# Reading an antibody interface with a DUF2922 protein

The target is a DUF2922 domain-containing protein from Bacillota: MSKSLVMSFFNEQGKKTSIKVENVKEGITDLEVKNAMTAIIAKNVFTSKSGDLKSIDAAHILDSSTTELQVK

The starting binder is an antibody Fv, its residues always marked VH or VL and numbered sequentially along each chain: VH: QVQLVQSGAEVKKPGASVKVSCKASGYTFFFAEINWVRQAPGQGLEWMGWIMPLFGMTDYAQKVQGRVTMTADTSTSTAYMDLRSLRSDDTAVYYCARARFTDRGDQMDVWGQGTTVTVSS VL: DIVMTQTPLSLSVTPGQPASISCKSSQSIPPGSPSNNLYWYLQKPGQPPQLLIYEISNRFSGVPDRFSGSGSGTDFTLKISRVEAEDVGIYYCMQTHGSTATFGQGTKVEIK

Predicted starting complex, target first:
């Protein structure tokens, strides 16, 4: 079972841009994610194709699992 | 208890590389920044850069840009600073520091013990 | 590049007397910006640095109230109302600017 964090932002042109982080640990909190997203915007080290990140849109956890099938 | 424990002292020749480790415990490593700060003998503090372990986002001081790579291994809660093409003026104590970024700024509130790197011919 | 200039570079203080350290930045710090801010650190002899003041004037947890920070724009001050023996060390201001940081050159405080 693996969990991914998806963070969505609005850029300078009002377009949504998402950043996905694979294999996040259990028990991450809303505040931790908000603080990370705030830092990403404030430090301005990520630039989308249509400009710098401007504000937070949303975030979610994507939870996925894989079942191996026996085909040999 | 929040702790940062750094690797031991290194002696290097000019032109070599050094990789200093910083093992974190007692907090959520994933979301907090690790800053690297060095101090040459008898000199002041010099900020080198930071890494956010969440997805390896970094920035570096212009003086070391191109020679430094900062990485993090979230599985071991360990940050690394790799400085290449060493010169004698890279002789310093290298500190790692945890920083928490909030609406109140970026606070380097926990520091490692320091790692002495000596570069001599 | 941002330049942080501290004055004086060295202080010798009689115990119980006040001390004042100036930090001037080559670039103004706008109010209310978490990525453009001013901090003070103390490095005691033989120790790593420790945070004293963040956001210009806020004392970090456990820092005695004899330490106070003030200032705006390009001019900032750290004051110690009554210097004690445990306050000996080198004091650094630091400015963050976007995703980078710059320390002042430090002010050594000694007991006379």
């Amino acid at each position: 079972m693996s969990k991914s964090l998806v963070m969505s932002f609005f850029n300078e042109q009002g377009k949504k841009t998402s950043i996905k982080v694979e294999n996040v640990k259990e028990g991450i909190t809303d505040l931790e994610v908000k603080n990370a997203m705030t830092a990403i915007i404030a430090k301005n080290v990520f630039t989308s194709k249509s400009g710098d990140l401007k504000s937070i849109d949303a975030a979610h956890i994507l939870d996925s699992s894989t079942t191996e099938l026996q085909v040999k | 208890q929040v702790q940062l424990v750094q690797s031991g002292a290194e002696v290097k020749k000019p032109g070599a590389s050094v990789k200093v480790s910083c093992k974190a415990s007692g907090y959520t490593f994933f979301f907090a920044e690790i800053n690297w700060v060095r101090q040459a003998p008898g000199q002041g503090l010099e900020w080198m850069g930071w890494i956010m372990p969440l997805f390896g986002m970094t920035d570096y001081a212009q003086k070391v840009q191109g020679r430094v790579t900062m990485t993090a291994d979230t599985s071991t809660s360990t940050a690394y600073m790799d400085l290449r093409s060493l010169r004698s003026d890279d002789t310093a104590v290298y500190y790692c520091a945890r920083a928490r970024f909030t609406d109140r700024g970026d606070q380097m509130d926990v520091w490692g013990q320091g790692t002495t790197v000596t570069v001599s011919s | 590049d941002i330049v942080m200039t501290q004055t004086p570079l060295s202080l010798s203080v009689t115990p119980g007397q006040p001390a004042s350290i100036s930090c001037k930045s080559s670039q103004s710090i706008p109010p209310g910006s978490p990525s453009n801010n001013l901090y003070w650190y103390l490095q005691k002899p033989g120790q790593p640095p420790q945070l004293l003041i963040y956001e210009i004037s806020n004392r970090f947890s456990g820092v005695p109230d004899r330490f106070s920070g003030s200032g705006s724009g390009t001019d900032f001050t750290l004051k110690i109302s009554r210097v004690e023996a445990e306050d000996v060390g080198i004091y650094y201001c630091m400015q963050t600017h976007g995703s980078t940081a710059t320390f002042g050159q430090g002010t050594k405080v000694e007991i006379k």

All structures and binding effects here are computed estimates that only experiments could confirm.

## The loops around target Ala42 and Lys43

Step 1 makes VH D106Q + VL S99W. VH Asp106 in CDR-H3 forms a salt bridge with target Lys43, and VL Ser99 in CDR-L3 rests against the same lysine. The predicted binding verdict: worsened. The variant cannot be placed reliably on the target. The lost charge or the bulky tryptophan could be responsible, and the starting design remains the parent sequence.

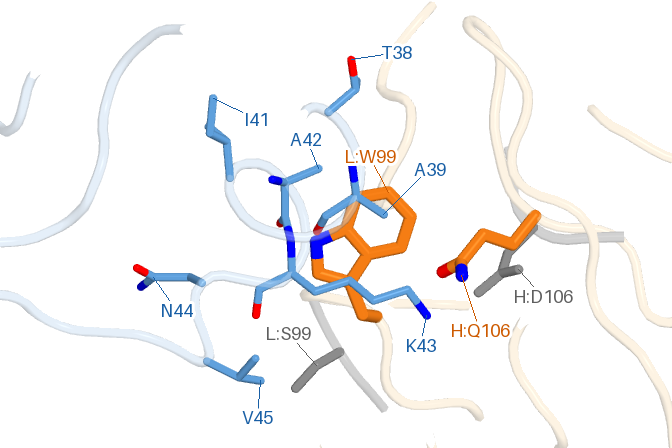
VL S99W + VH D106Q overlaid on the parent pose near target Ala42, Lys43 and Val45, with old side chains gray, new ones orange and target residues blue. Each close-up shows one of several predicted models, with close polar atoms joined by dashes; only those that persist from model to model count as bonds in the text.

Step 2 changes the binder by VH L54F + VH F101I + VL S35V. VH Leu54 touches target Val21, VH Phe101 lies along helix residues Thr38, Ala39, Ala42 and Lys43, and VL Ser35 hydrogen-bonds to the Ala42 backbone. What follows for predicted binding is no net effect, so the parent sequence stays.

VH Phe54 adds target Leu5 and Val24, VH Ile101 touches only Asn35, and VL Val35 meets Ala42 without the hydrogen bond. Gains and losses may cancel.

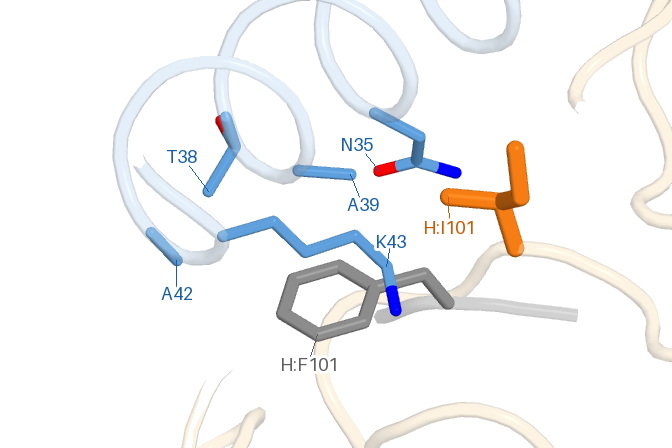
VH F101I beside target Asn35, Thr38, Ala39, Ala42 and Lys43.

Step 3 makes VH Q107I, at a CDR-H3 position with no steady target contact. The variant's computed binding parallels that of the parent sequence. Isoleucine does not engage the target either, which probably explains the result, and the change is not kept.

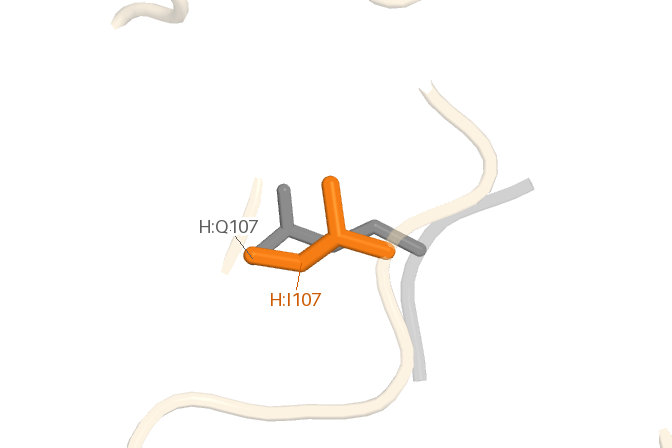
VH Q107I, with no target residue near enough to draw.

Step 4 makes VH E33G + W50F + D106G. VH Glu33 and VH Asp106 both form salt bridges with target Lys43, while VH Trp50 presses against Lys43 and Val45. With these changes, the complex is expected to form less readily. No dependable pose emerges, and the set is dropped. Stripping both carboxylates and shrinking the aromatic ring plausibly leaves the lysine poorly accommodated.

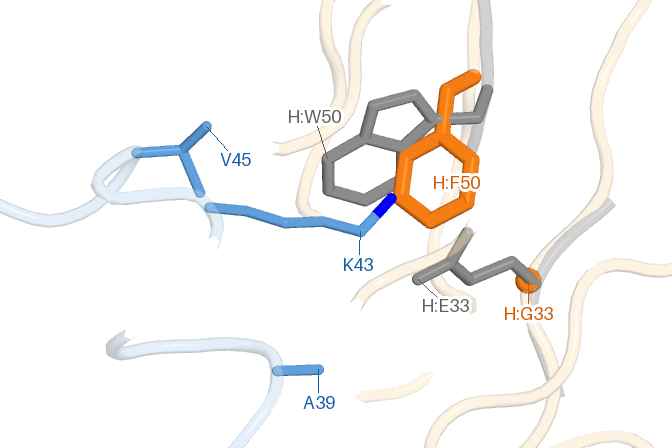
VH W50F + E33G overlaid on the parent pose near target Ala39, Lys43 and Val45.

## CDR-H1 and CDR-H3 along the target helix

Step 5 makes VH F31Y + F101Y + D103G. VH Phe31 sits among target Leu5, Ile28, Glu32, Val33 and Ala36, VH Phe101 covers the helix further along, and VH Asp103 grazes Thr38. The modelled binding verdict: worsened. The pose is uncertain, and nothing is carried forward. Tyrosine hydroxyls may be costly to bury on these surfaces, or glycine may loosen CDR-H3.

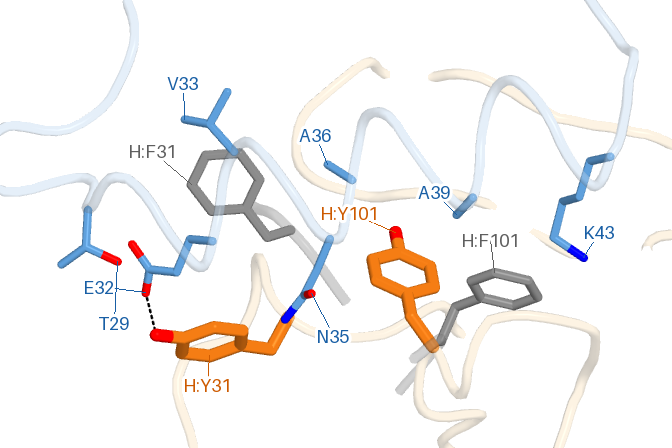
VH F31Y + F101Y near target Glu32, Val33, Asn35, Ala36 and Ala39.

Step 6 changes the binder by VH F31L + D106Q + Q107I. VH Phe31 occupies the patch around target Val33, VH Asp106 pairs with Lys43, and VH Gln107 has no regular partner. What follows for predicted binding is a large enhancement, and this variant becomes the parent sequence.

VH Leu31 keeps target Glu32, Val33 and Ala36, VH Gln106 only brushes Lys43, and VH Ile107 stays out of contact. VH Thr28 gains a backbone hydrogen bond with Glu32, VH Phe30 reaches Leu5 and VH Met52 reaches Ala39, although VH Trp50 and VH Phe55 give up some packing. The smaller leucine may let CDR-H1 settle better against the helix, but no change can be credited alone. The VH Asp106 salt bridge appears dispensable in this combination.

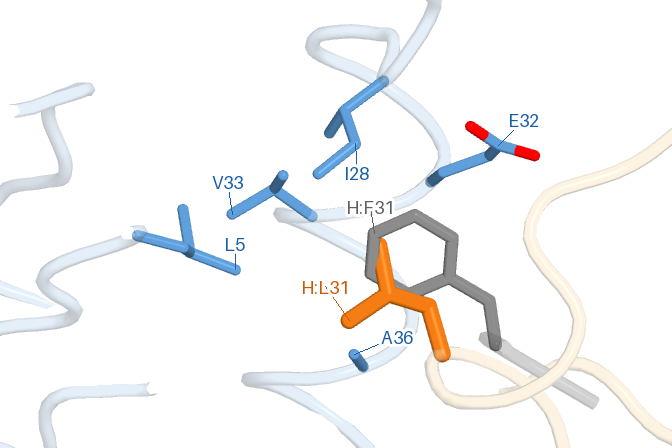
VH F31L among target Leu5, Ile28, Glu32, Val33 and Ala36.

Step 7 makes VH F101L + D103E. VH Phe101 spans the target helix from Thr38 to Lys43, and VH Asp103 now skims Lys34. The variant's predicted binding falls far below that of the parent sequence, which is retained.

VH Leu101 loses target Lys43, while VH Glu103 remains marginal. In CDR-H2, VH Met52 leaves Ala39 and Val45, and VH Phe55 also leaves Val45. The phenyl ring may therefore help hold the helix where the neighbouring loop can reach it.

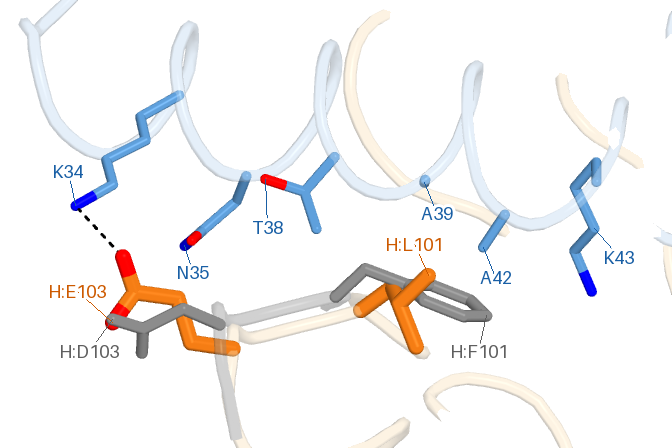
VH F101L + D103E beside target Lys34, Thr38, Ala39, Ala42 and Lys43.

## The target surface from Asn35 to Val45

Step 8 makes VH M52D + VL S99N. VH Met52 lies against target Ala39 and Val45, and VL Ser99 only just reaches Lys43. If the binder takes both changes, the complex is predicted to form far less readily. There is no trustworthy pose, and the pair is discarded. A likely cost is pulling a charged aspartate out of water onto a nonpolar surface.

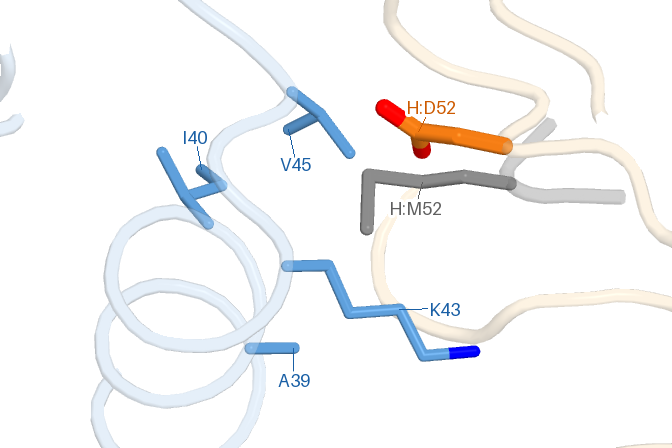
VH M52D near target Ala39, Ile40, Lys43 and Val45.

Step 9 makes VH F101E + VH R104S + VL S35Y. VH Phe101 covers the target helix around Ala39, VH Arg104 has no lasting contact, and VL Ser35 grazes Ala42. The computed binding verdict: greatly worsened, so the parent sequence stands.

VH Glu101 touches target Asn35 and Thr38 and makes a backbone hydrogen bond with Asn35, but abandons Ala39, Ala42 and Lys43. VH Met52 also loses its packing. VL Tyr35 meets Ala42 and VH Gln106 hydrogen-bonds to Lys43, yet these gains seem unable to replace the lost hydrophobic cover.

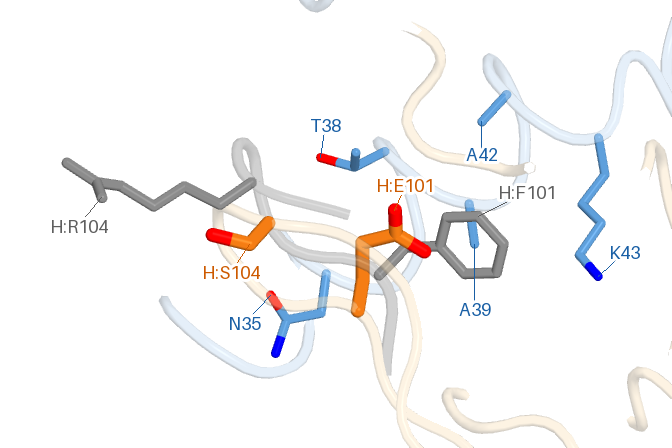
VH F101E + R104S beside target Asn35, Thr38, Ala39, Ala42 and Lys43.

Step 10 changes the binder by VH M57S, where the CDR-H2 methionine leans on target Val45. What follows for modelled binding is enhancement, and the change joins the parent sequence. VH Ser57 still touches Val45, so the contacts do not explain the gain. Possibly a short side chain does the same job with less flexibility to lose on binding.

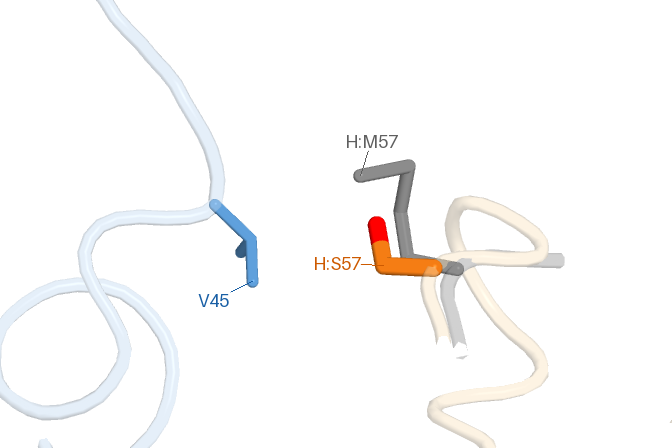
VH M57S next to target Val45.

Step 11 makes VH T102L + VL S99F. VH Thr102 lightly touches target Asn35 and Thr38, and VL Ser99 skims Lys43. In predicted binding, the variant outperforms the parent sequence and replaces it.

VL Phe99 packs against target Ala42 and Lys43, while VH Leu102 makes no steady contact. VH Phe101 trades Lys43 for packing and a backbone hydrogen bond with Asn35, and VH Leu31 reaches Leu5. A phenyl ring suits an alanine methyl group and a lysine's hydrocarbon stem, which may explain the gain, although VH Leu102 could contribute by reshaping its loop.

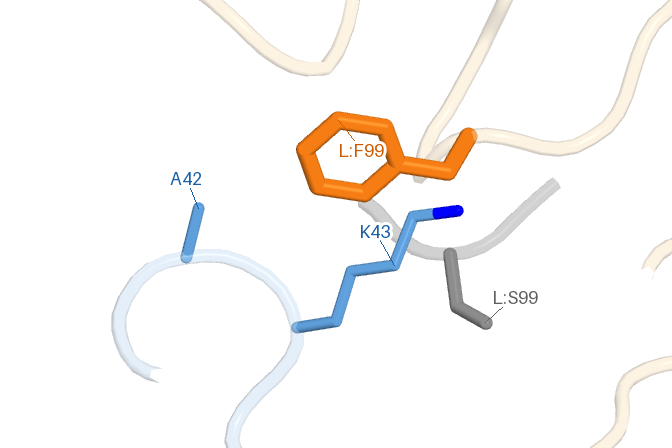
VL S99F beside target Ala42 and Lys43.

Step 12 makes VH Q106L, replacing a glutamine that now hydrogen-bonds to target Lys43. With this change, the complex is expected to form about as readily, and glutamine stays. VH Leu106 packs against the lysine, VL Pro34 gains Ala42, and VH Met52 loses Ile40. Nonpolar contact seems a fair exchange for the hydrogen bond here.

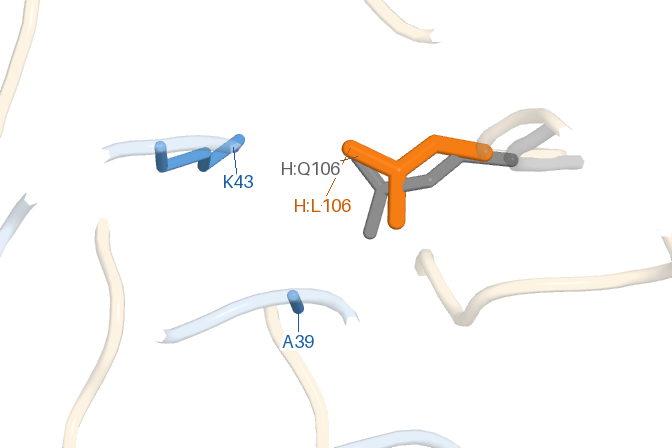
VH Q106L near target Ala39 and Lys43.

## The VH loops across helix and strands

Step 13 makes VH T28R + L31Y + F101Y. VH Thr28 touches target Ile28 and hydrogen-bonds to Glu32, VH Leu31 nestles among Leu5, Glu32, Val33 and Ala36, and VH Phe101 runs from Asn35 to Ala42. The predicted binding verdict: greatly worsened.

The variant has no reliable placement and is set aside. Arginine could in principle pair with target Glu32, but is probably too long to copy threonine's close hydrogen bonding. The same two tyrosines appear in step 5, which casts suspicion on them without isolating either.

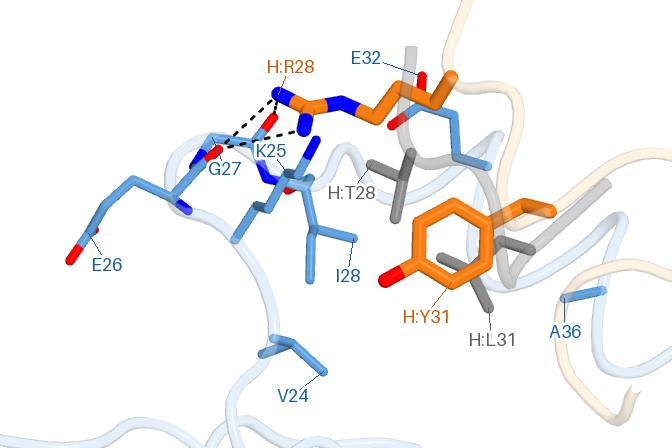
VH L31Y + T28R near target Val24, Ile28, Glu32 and Ala36.

Step 14 changes the binder by VH E33T + W50M + F101N. VH Glu33 and VH Trp50 hold target Lys43 through a salt bridge and packing, and VH Phe101 covers the adjoining helix turns. What follows for computed binding is severe impairment, and the parent sequence is unchanged. The pose is too uncertain to read, but removing a charge partner and two aromatic surfaces probably leaves little to grip the helix.

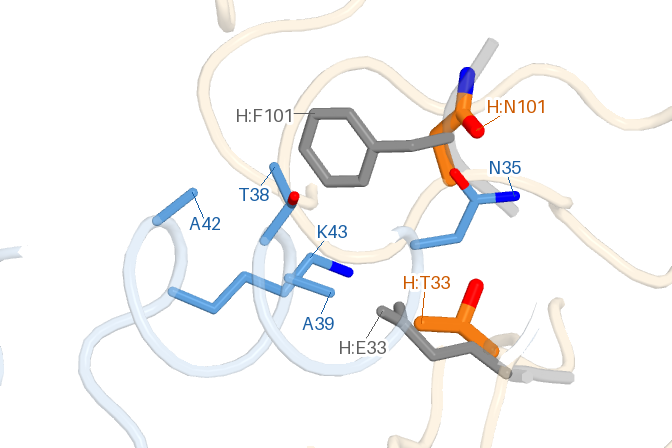
VH F101N + E33T overlaid on the parent pose near target Asn35, Thr38, Ala39, Ala42 and Lys43.

Step 15 makes VH L31I + F55P + R100M. VH Leu31 fills the patch around target Val33, VH Phe55 contacts Ile19, Ile40, Val45 and Phe46, and VH Arg100 brushes Asn35. The variant is predicted to underperform the parent sequence by a wide margin and is not kept.

VH Ile31 loses target Leu5 and Val33, VH Pro55 retains only Val45, and VH Met100 has no stable contact. VH Thr28 also loses its hydrogen bonds to Glu32. Isoleucine's branch near the backbone may displace CDR-H1, while proline probably cannot span the hydrophobic surface that phenylalanine covers.

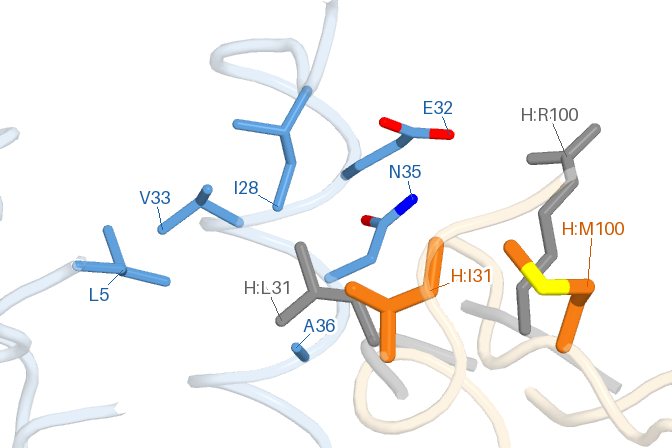
VH L31I + R100M near target Leu5, Glu32, Val33, Asn35 and Ala36.

## The side chains of CDR-H2

Step 16 makes VH M52I, where methionine contacts target Ala39, Ile40 and Val45. If the binder undergoes this change, the complex is predicted to form far less readily, so methionine stays. VH Ile52 reaches only Val45. Both residues are hydrophobic, so this single change suggests that shape matters: the long, unbranched methionine can get to helix residues that isoleucine cannot.

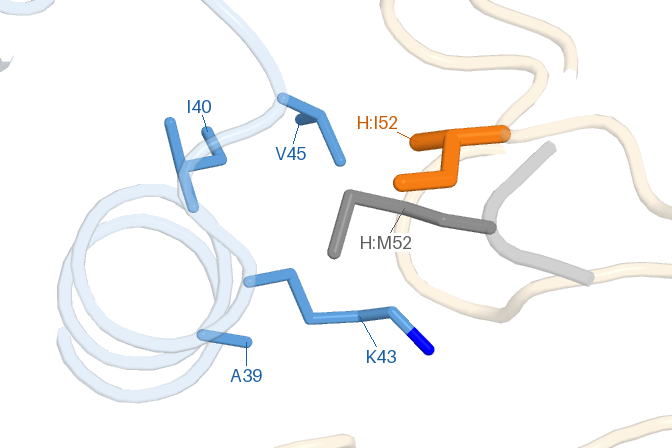
VH M52I beside target Ala39, Ile40, Lys43 and Val45.

Step 17 makes VH W50E, replacing the ring that lies against target Lys43. The modelled binding verdict: worsened, and tryptophan is retained. VH Glu50 forms a salt bridge with Lys43, but VH Glu33 loses its own bridge and packing, and VH Ser57 leaves Val45. The new acid appears to take over an existing interaction while giving up the aromatic surface.

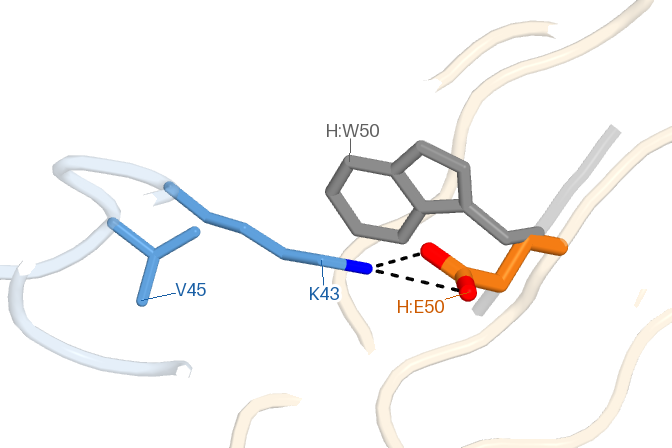
VH W50E near target Lys43 and Val45.

Step 18 changes the binder by VH L54T, where leucine rests on Val21 in a target strand. What follows for predicted binding is impairment, so leucine stays. VH Thr54 hardly reaches Val21, and VH Phe55 loses Phe46, although VH Phe30 gains Ile28. Together with the phenylalanine tolerated among the changes of step 2, this suggests a need for a sizeable nonpolar side chain.

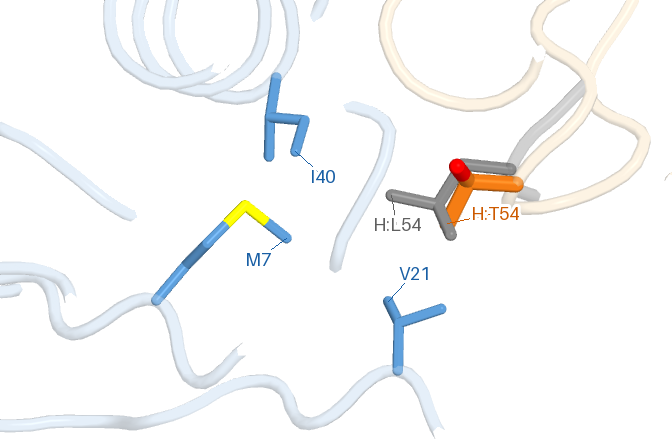
VH L54T near target Met7, Val21 and Ile40.

## What the target wants from a binder

The best design in the series has this sequence: VH: QVQLVQSGAEVKKPGASVKVSCKASGYTFFLAEINWVRQAPGQGLEWMGWIMPLFGSTDYAQKVQGRVTMTADTSTSTAYMDLRSLRSDDTAVYYCARARFLDRGQIMDVWGQGTTVTVSS VL: DIVMTQTPLSLSVTPGQPASISCKSSQSIPPGSPSNNLYWYLQKPGQPPQLLIYEISNRFSGVPDRFSGSGSGTDFTLKISRVEAEDVGIYYCMQTHGFTATFGQGTKVEIK

It carries VH F31L + M57S + T102L + D106Q + Q107I and VL S99F, and is predicted to bind far better than the starting design, with a confidently modelled interface.

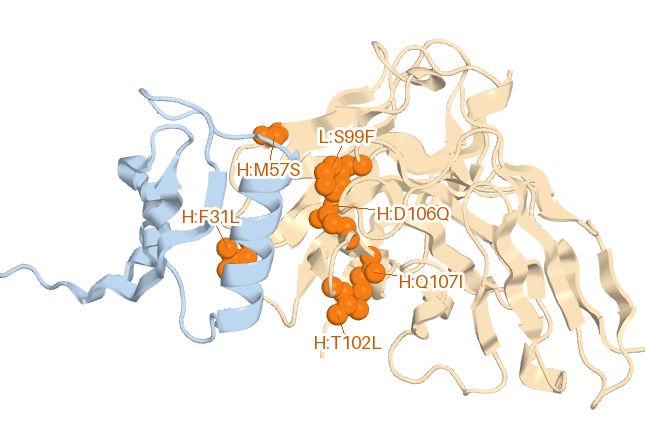
The whole final complex, with the target pale blue, the binder pale orange and the side chains that differ from the start as orange spheres.

The predictions favor closely fitted hydrophobic cover over the target's helix and neighbouring strands. That means leucine at VH 31 by target Val33 and Ala36, phenylalanine at VH 101 along Asn35 to Ala42, and the long methionine at VH 52 against Ala39, Ile40 and Val45. VH Phe30, VH Leu54 and VH Phe55 extend this cover onto the strands, while a small serine is preferred to methionine at VH 57.

Among polar contacts, the favored design keeps VH Thr28 hydrogen-bonded to target Glu32 and VH Glu33 paired with Lys43. The rings of VH Trp50 and VL Phe99 flank that lysine, and VH 106 accepts either glutamine or leucine.

The predictions most directly disfavor isoleucine at VH 52, threonine at VH 54 and a competing acid at VH 50. On the weaker evidence of combined changes, they also argue against tyrosines at VH 31 and VH 101, polar replacements for VH Phe101 or VH Met52, proline at VH 55, and removing the charge of VH Glu33.